# Reading mutations at a nanobody interface

The target is the HMA domain-containing protein from Prolixibacteraceae. Every structure and binding outcome below is a computer prediction; nothing was measured.

Target sequence: MKTSLLLSLFILIAVACNQKDTKTAPEKAVADIELVYHVEGMTCDHCEMSIQKGVNELEGIAEVQANHEDSTTRVVYNPSVTDPGKIMAAIEKRGYRVVK

Starting nanobody, the first incumbent, numbered sequentially along the chain: QVQLVESGGGSAQPGGSLRLSCAVSGSLSGLKALGWFRQAPGKQRELVARIYSRSGTPNYADSVKGRFTISRDNGWNTVYLQSNSLKPEDSAVYYCNVMKYNEDNGNNDHYWGQGTQVTVSS

The two are predicted to dock like this:
């Protein structure tokens, strides 16, 4: 009977509709990614600025915010230009220890 | 302080072209990058293209590679986006962006224009 062909067609349409979402997250994620580092040894605002200056010497850094109150450094970066290892090295070059 | 004025938006047919311009005035001290972002209704603002000041290297979102070209003048006072082979999914408000290092707080400041609408119809 022809009703099973129509049902199969509707299933295909429904799958296509569910794929209209902008799930190109890899493209947006590849452009910029947010990471949070745990960094020990920050005791003051000058420590925060030293870390931020060191990280911002790298190309590809959009945002960096070090916070001594919770021992974090949040970095937004372009993964096609830099990487987490280079960012960690930049933090450690300023004299602070990245945990993990 | 930096001011940004976009121009060149408008309507286009699929496969058409638009050239966006952004006039950048104010201090370029600490300039890190010039770029174009876009925001369609109901979506987050997304990067389209960026030029880094140190290397001069352009970087593109995968969705626009081979179709869009970012460029700038020698003085970094104007940034352009040549938008070719336009598609309906390119319809958005396009924003010019300047990113500068701020020595006072040790972070980057982002400056945005007011945006220019690009509409690609069928």
């Amino acid at each position: 009977m022809k009703t099973s062909l129509l049902l199969s067609l509707f299933i295909l349409i429904a799958v296509a509709c569910n794929q209209k979402d902008t799930k190109t997250a890899p493209e947006k994620a590849v452009a910029d990614i947010e990471l949070v580092y745990h960094v020990e040894g920050m005791t003051c605002d000058h420590c925060e600025m030293s870390i931020q200056k060191g990280v911002n010497e790298l190309e590809g850094i959009a945002e960096v915010q070090a916070n001594h109150e919770d021992s974090t450094t949040r970095v937004v970066y372009n993964p096609s230009v830099t990487d987490p290892g280079k960012i960690m090295a930049a933090i450690e070059k300023r004299g602070y220890r990245v945990v993990k | 302080q930096v001011q940004l004025v976009e121009s060149g938006g408008g309507s286009a047919q699929p496969g058409g072209s638009l050239r966006l311009s952004c006039a950048v005035s104010g201090s370029l001290s600490g300039l890190k990058a010039l770029g174009w972002f876009r925001q369609a209704p109901g979506k987050q603002r997304e990067l389209v293209a960026r030029i880094y000041s140190r290397s001069g290297t352009p970087n593109y979102a995968d969705s626009v590679k081979g179709r869009f070209t970012i460029s700038r003048d020698n003085g970094w006072n104007t940034v352009y986006l040549q938008s070719n082979s336009l598609k309906p999914e390119d319809s958005a408000v396009y924003y010019c962006n300047v990113m500068k290092y701020n020595e006072d707080n040790g972070n980057n400041d982002h400056y945005w224009g007011q945006g220019t609408q690009v509409t690609v119809s069928s």

## R50->E with R54->H

The first mutant changes two CDR2 arginines, one to an acid and one to histidine. Does the loss of positive charge help or hurt?

Result: This pair is predicted to impair binding, so the incumbent stays. In the incumbent, R50 forms a salt bridge with the target's D32, and R54's side chain hydrogen-bonds to the backbone of the target's E57. The mutant's pose is too uncertain to read new contacts. E50 would place negative charge near D32, a likely problem, but the two mutations cannot be separated.

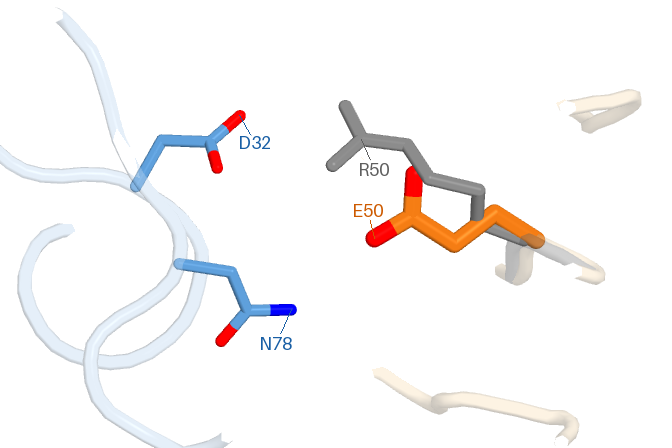
R50->E, with the old side chain gray, the new one orange and target residues D32 and N78 blue. The close-ups each come from a single predicted structure, whose polar contacts are dashed; the description keeps to bonds found in a majority of the models.

## S55->N

S55 is a small polar residue in CDR2. Can the larger, still polar asparagine take its place?

Result: Predicted binding is weaker, and S55 is kept. S55 makes two hydrogen bonds to the target's E59, one from its backbone and one from its side chain. N55 keeps only the side-chain bond, and the pose shifts. The extra size may disturb the backbone's fit.

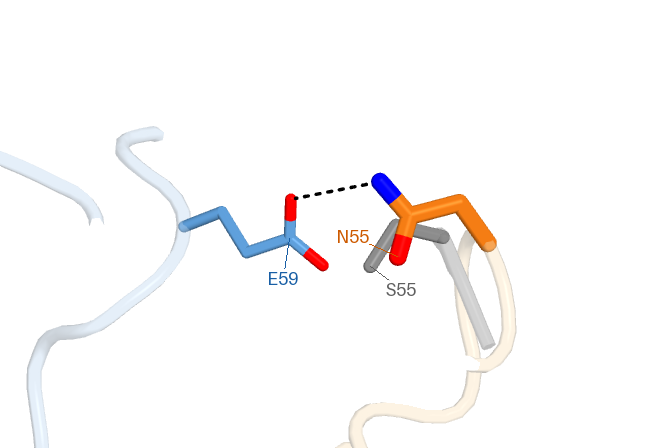
S55->N beside target residue E59.

## R50->H

Here R50 changes alone, to a smaller aromatic side chain that is only weakly basic. Is that enough at this CDR2 position?

Result: The modelled interaction gets weaker, and the incumbent stands. H50 loses the salt bridge with the target's D32 and finds no steady replacement contact. The pose also shifts, and the binder's N59 loses its hydrogen bond to the target's N78. Loss of charge pairing without compensation is a plausible cause.

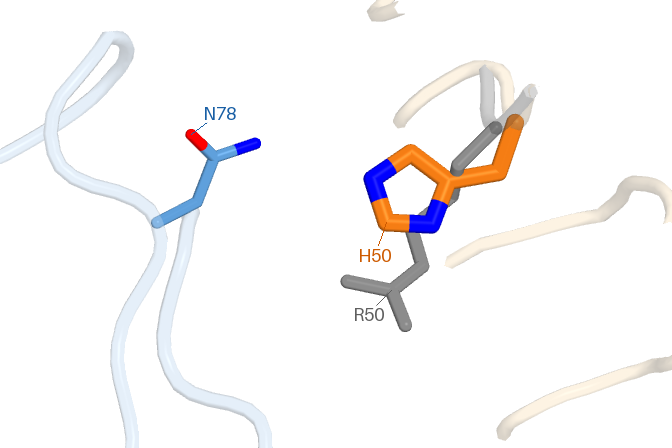
R50->H, with target residue N78 drawn.

## N59->D with N108->H

This mutant gives CDR2 an acid at position 59 and CDR3 an aromatic ring at position 108. How does the combination fare?

Result: Predicted binding is reduced, so neither mutation is carried forward. D59 keeps N59's hydrogen bond to the target's N78 but loses the one to S80. H108 still bonds to N56 and the backbone of I61, and adds packing on both residues, but gives up the backbone of A62. The binder's K32 also loses a hydrogen bond to N56 as the pose shifts. The added packing may not repay the lost polar contacts; the pair leaves each share unknown.

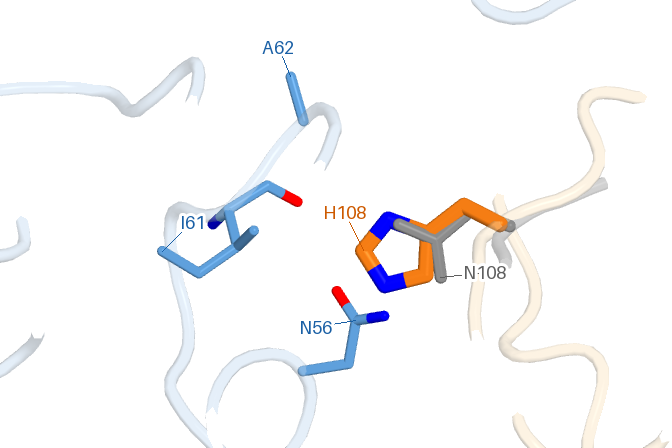
N108->H near target residues N56, I61 and A62.

## Y52->N with E103->Q

In CDR2, a large aromatic residue becomes a small polar one; in CDR3, an acid becomes its neutral counterpart. Which way does the prediction move?

Result: The pair is predicted to impair binding, and the incumbent remains. Y52 packs against the target's E59, G60 and V81 and hydrogen-bonds to N78, whereas E103 only grazes M49. The mutant's pose is not reliable enough to show what replaces these contacts. Asparagine lacks tyrosine's broad ring, which probably matters, though E103->Q could contribute.

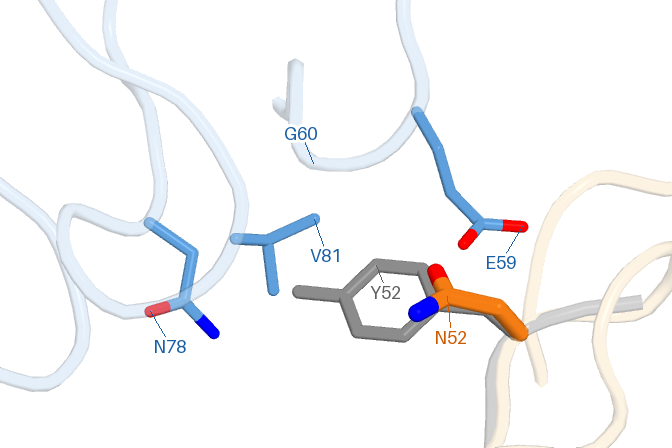
Y52->N with target residues E59, G60, N78 and V81.

## Y52->V with G106->P

Valine keeps position 52 hydrophobic but removes the ring, while proline stiffens CDR3 at position 106. Is hydrophobicity enough?

Result: Predicted binding is much weaker, and both original residues stay. Y52's packing on E59, G60 and V81 and its bond to N78 are at stake, as is the hydrogen bond from G106's backbone to the target's Q52. No trustworthy new pose emerges. Valine's smaller surface and proline's rigidity are both possible causes, and this mutant cannot divide the blame.

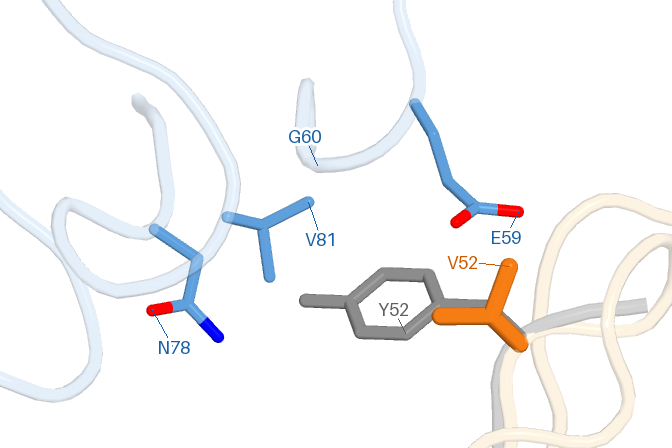
Y52->V with target residues E59, G60, N78 and V81.

## Y52->P

Now position 52 changes alone, from tyrosine to rigid, non-aromatic proline. What does the prediction say?

Result: The modelled interaction gets far weaker, so Y52 remains. This time the loss belongs to one mutation. The new pose is again uncertain, but proline has neither the ring that packs on the target's E59, G60 and V81 nor the hydroxyl that can bond to N78.

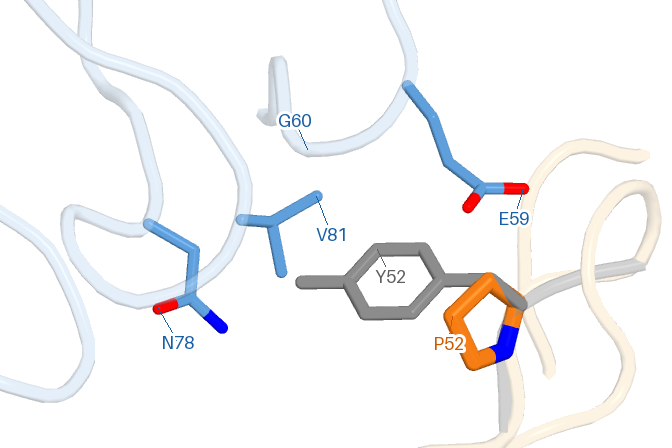
Y52->P with target residues E59, G60, N78 and V81.

## S55->I

Isoleucine swaps the small polar side chain at position 55 for a greasy, branched one. Would added hydrophobic surface serve CDR2 better?

Result: It is predicted to impair binding, and the incumbent is unchanged. Both of S55's hydrogen bonds to the target's E59 vanish, leaving I55 only lightly touching E59 and V81. The pose shifts: the binder's R54 gains a salt bridge with E59, while N59 loses its bond to S80. An oily side chain is a poor partner for a charged glutamate, which may explain the net loss.

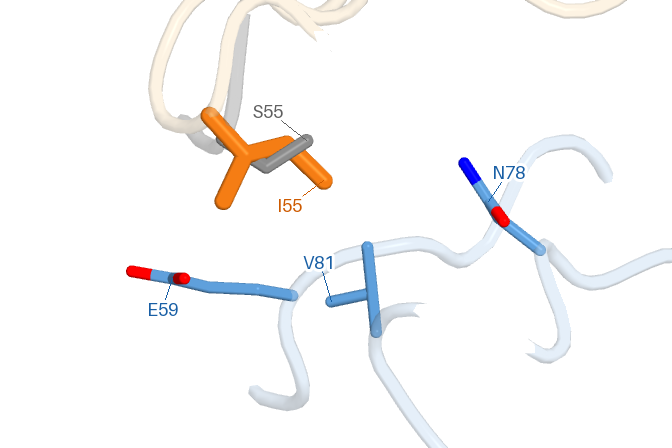
S55->I with target residues E59, N78 and V81.

## K32->F

K32 sits in CDR1. Can a flat aromatic ring replace its long, charged side chain?

Result: Predicted binding is weaker, so K32 stays. The lysine side chain hydrogen-bonds to the target's N56, at both its side chain and its backbone. Phenylalanine's side chain cannot form such bonds, a likely reason for the loss, although the mutant's own pose is unclear.

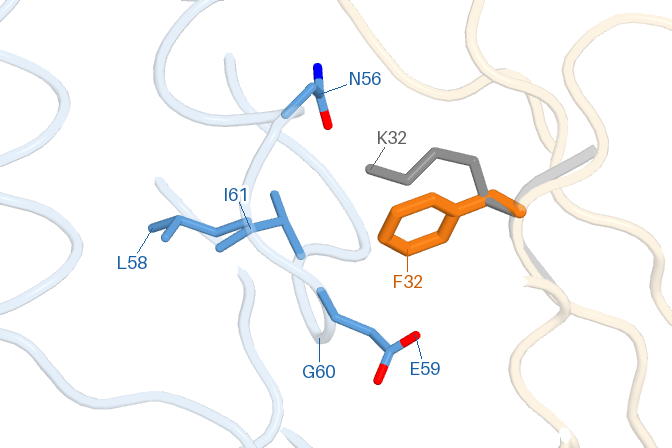
K32->F with target residues N56, L58, E59, G60 and I61.

## S55->R with M99->L

Arginine brings length and positive charge to position 55, and leucine is a modest hydrophobic swap in CDR3. Do they help together?

Result: Predicted binding is reduced, and neither mutation is kept. R55 retains the backbone hydrogen bond to the target's E59 and packs on that residue, but the serine side chain's bond is gone. L99 still packs on A62, as M99 did. The pose shifts, and the lost polar contact at position 55 is one possible cause.

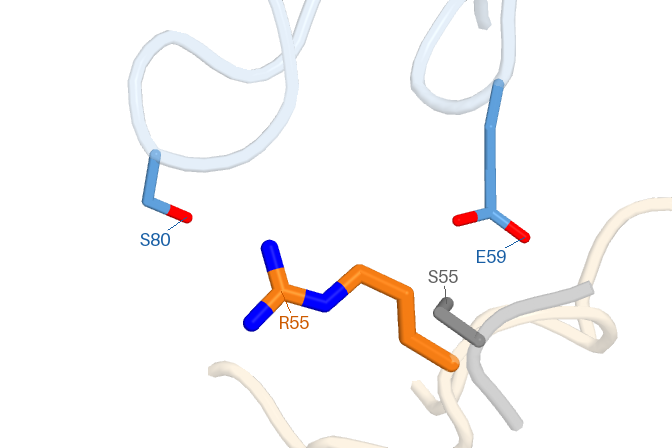
S55->R with target residues E59 and S80.

## R50->Y

Position 50 now receives a large aromatic residue with no positive charge. Is this a better exchange?

Result: Predicted binding is essentially unchanged, so the incumbent keeps R50. Y50 loses the salt bridge with the target's D32 and makes no steady contact itself. Elsewhere, the binder's N59 gains packing on V81 while Y52 loses its bond to N78. The new packing may offset some of the loss; the salt bridge looks replaceable.

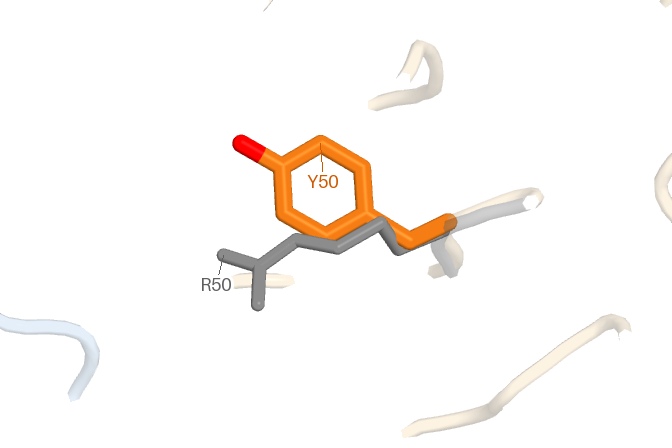
R50->Y, with no target residue close enough to be drawn.

## G106->T

Threonine gives CDR3 position 106 a small side chain where glycine has none. Does the loop gain or suffer?

Result: The modelled interaction gets stronger, and G106->T joins the incumbent. T106 keeps the backbone hydrogen bond to the target's Q52 and adds packing on M49 and K53. The binder's K32 also gains hydrogen bonds to the backbones of L58 and I61 and packs on E59. Against this, N59 loses its bond to S80, and N105 its backbone bond to Q52. The extra side-chain surface is a reasonable source of the gain.

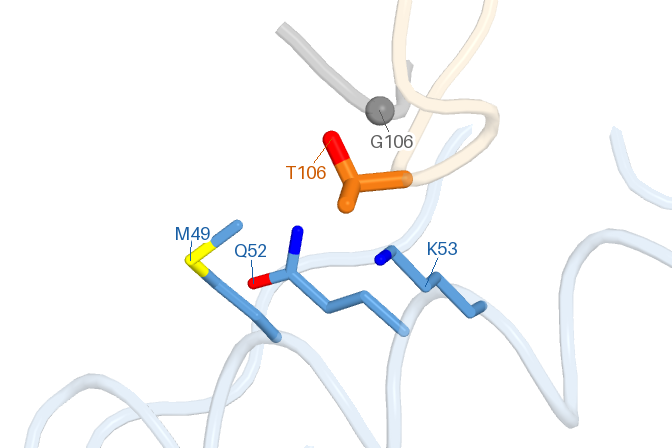
G106->T with target residues M49, Q52 and K53.

## K32->F, with T106 in place

The same CDR1 mutation is now made on the new incumbent. Does the changed background alter its effect?

Result: Predicted binding is much weaker, and K32 stays. K32 now hydrogen-bonds to the backbones of the target's N56, L58 and I61 and to N56's side chain, besides packing on E59. The phenylalanine mutant has no dependable pose, but it forfeits more polar contacts than before, which fits the larger predicted loss.

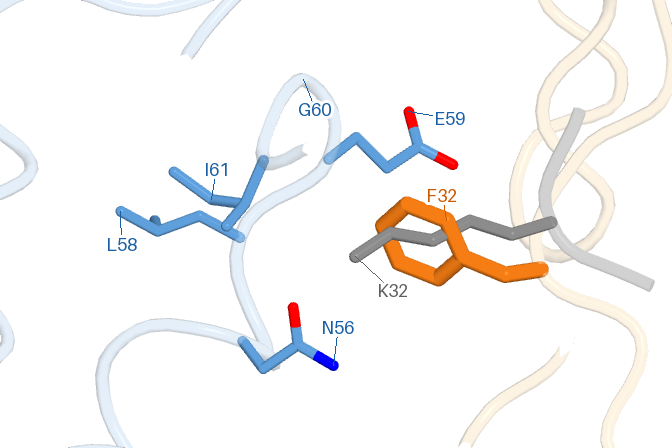
K32->F with target residues N56, L58, E59, G60 and I61.

## Y52->R

Arginine is long and can hydrogen-bond, but it is charged and not aromatic. Can it fill tyrosine's place in CDR2?

Result: This mutation is predicted to impair binding severely, so Y52 survives again. The incumbent's tyrosine packs on E59, G60 and V81 and bonds to N78; the mutant's pose is too uncertain to compare. Length and polarity do not appear to substitute for the aromatic ring, even with the acidic E59 nearby.

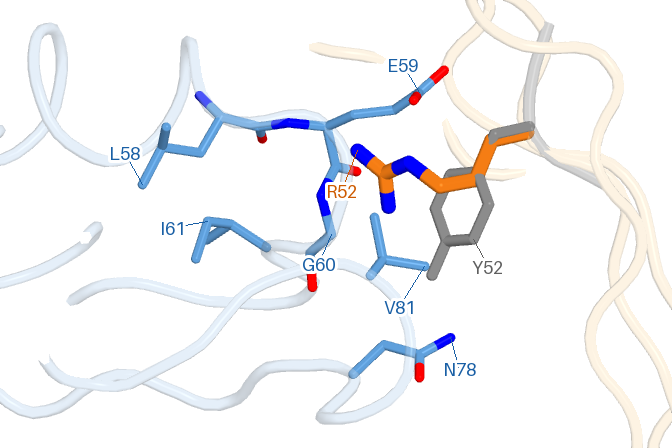
Y52->R with target residues L58, E59, G60, I61, N78 and V81.

## K32->H with N108->Y

Two polar residues, in CDR1 and CDR3, both become aromatic. Is the interface tolerant?

Result: The modelled interaction gets far weaker, and both mutations are dropped. They put at risk K32's bonds to N56, L58 and I61, and N108's side-chain bonds to N56 and the backbones of I61 and A62. No confident new arrangement appears. Shorter, less basic histidine and bulky tyrosine may each be unsuitable, but their effects are not isolated.

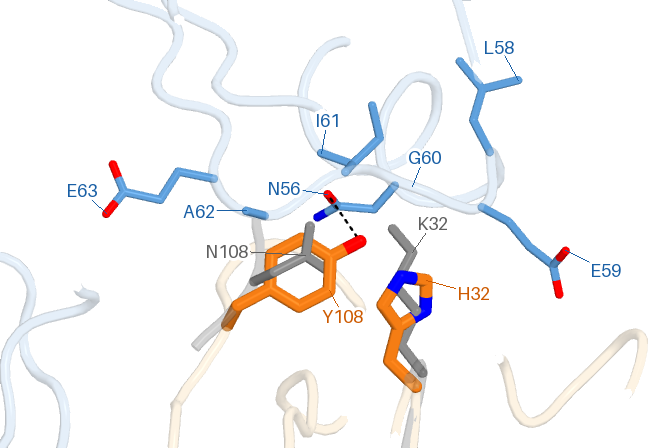
N108->Y and K32->H with target residues N56, L58, E59, G60, I61, A62 and E63.

## R54->S with T106->G

This mutant shortens R54 in CDR2 and returns CDR3 position 106 to glycine. What is the combined effect?

Result: Predicted binding is weaker, so R54 and T106 stay. S54 gains a side-chain bond to the target's E59 but loses R54's bond to E57's backbone. G106 bonds through its backbone to Q52 and N56 but cannot pack on M49 and K53. N59 and N105 recover bonds to S80 and Q52, while K32 loses contacts with L58 and E59. Lost side-chain reach at both positions may contribute.

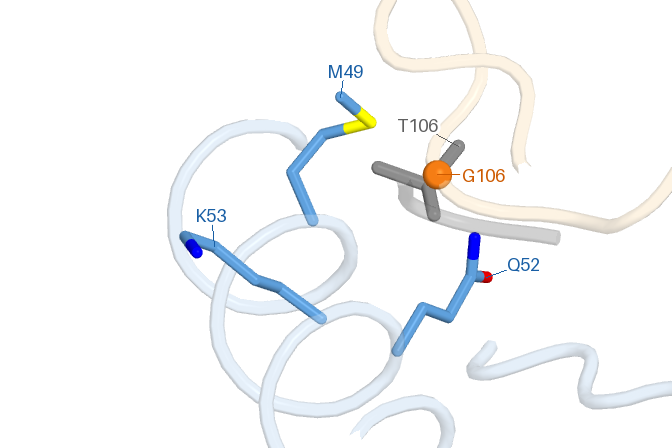
T106->G with target residues M49, Q52 and K53.

## K32->R

Arginine keeps the positive charge at CDR1 position 32 but changes the shape of the polar group. Does the swap matter?

Result: Predicted binding is improved, and K32->R is carried forward. R32 keeps the hydrogen bonds to N56 and to the backbones of N56 and L58. It loses K32's bond to I61 and packing on E59, but packs on N56, where N105 also gains a backbone bond. Arginine's broader polar group may suit this polar patch.

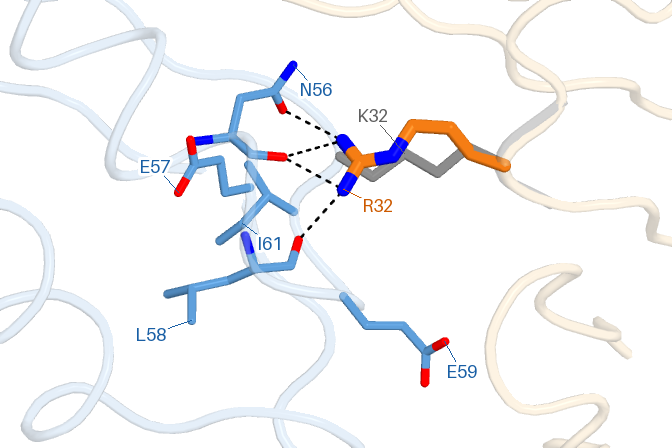
K32->R with target residues N56, E57, L58, E59 and I61.

## L34->M with N59->I

One hydrophobic residue replaces another in CDR1, while CDR2 position 59 turns from polar to hydrophobic. How does this pair score?

Result: The pair is predicted to improve binding, and both mutations enter the incumbent. Position 34 has no steady target contact before or after. I59 packs on the target's N78 instead of hydrogen-bonding to it, Y52 loses its bond to N78, and Y101 loses packing on N56. These contacts do not explain the gain, and neither mutation can claim it alone.

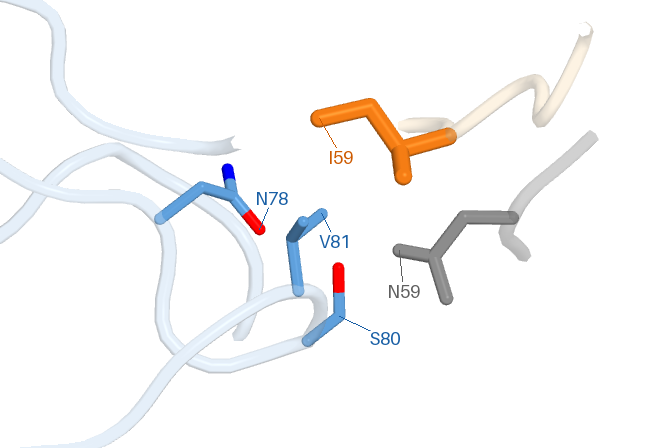
N59->I with target residues N78, S80 and V81.

## The final design

The last incumbent is the overall best, combining G106->T, K32->R, L34->M and N59->I. Its predicted binding is far stronger than the starting design's, and its modelled interface is confident.

Final nanobody sequence: QVQLVESGGGSAQPGGSLRLSCAVSGSLSGLRAMGWFRQAPGKQRELVARIYSRSGTPIYADSVKGRFTISRDNGWNTVYLQSNSLKPEDSAVYYCNVMKYNEDNTNNDHYWGQGTQVTVSS

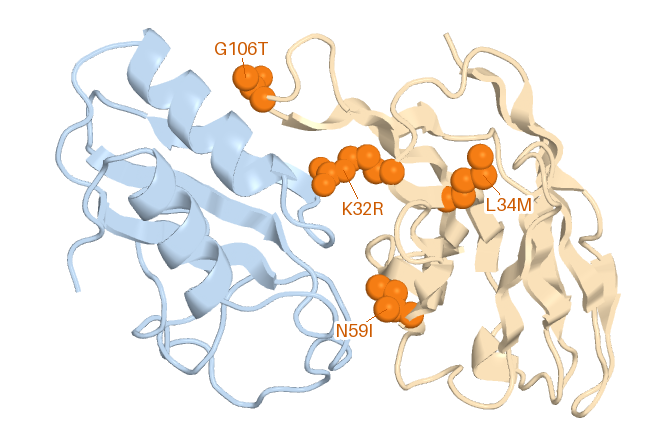
The whole final complex, with the target pale blue, the binder pale orange and the side chains that differ from the start shown as orange spheres.

## What this target wants from a binder

The predictions favor a long, positively charged side chain at binder position 32, facing the target's N56 and L58. Arginine is preferred to lysine, and phenylalanine is unfavorable in both backgrounds tested.

Position 52 calls for tyrosine, packed on E59, G60 and V81. Proline and arginine fail badly on their own, and the paired asparagine and valine mutants also lose. The bond to N78 seems less critical, since the final design lacks it.

At position 55, small, polar serine fits best beside E59. Asparagine and isoleucine are worse alone, as is arginine when paired with M99->L.

Position 106 favors threonine, which packs on M49 and K53 while its backbone reaches Q52. Proline looks risky, though it was tried only alongside a damaging change at Y52.

Other advice is softer. Arginine at 50 pairs with D32, but tyrosine is predicted to do equally well, while histidine is worse. Keeping R54 and N108 is sensible, though their replacements were tested only in pairs. Isoleucine at 59 is acceptable alongside M34, with its own contribution unresolved.

Overall, the predictions favor positive charge near N56, an aromatic ring over E59, G60 and V81, and compact polarity at E59. They warn against trading those features for generic hydrophobic bulk.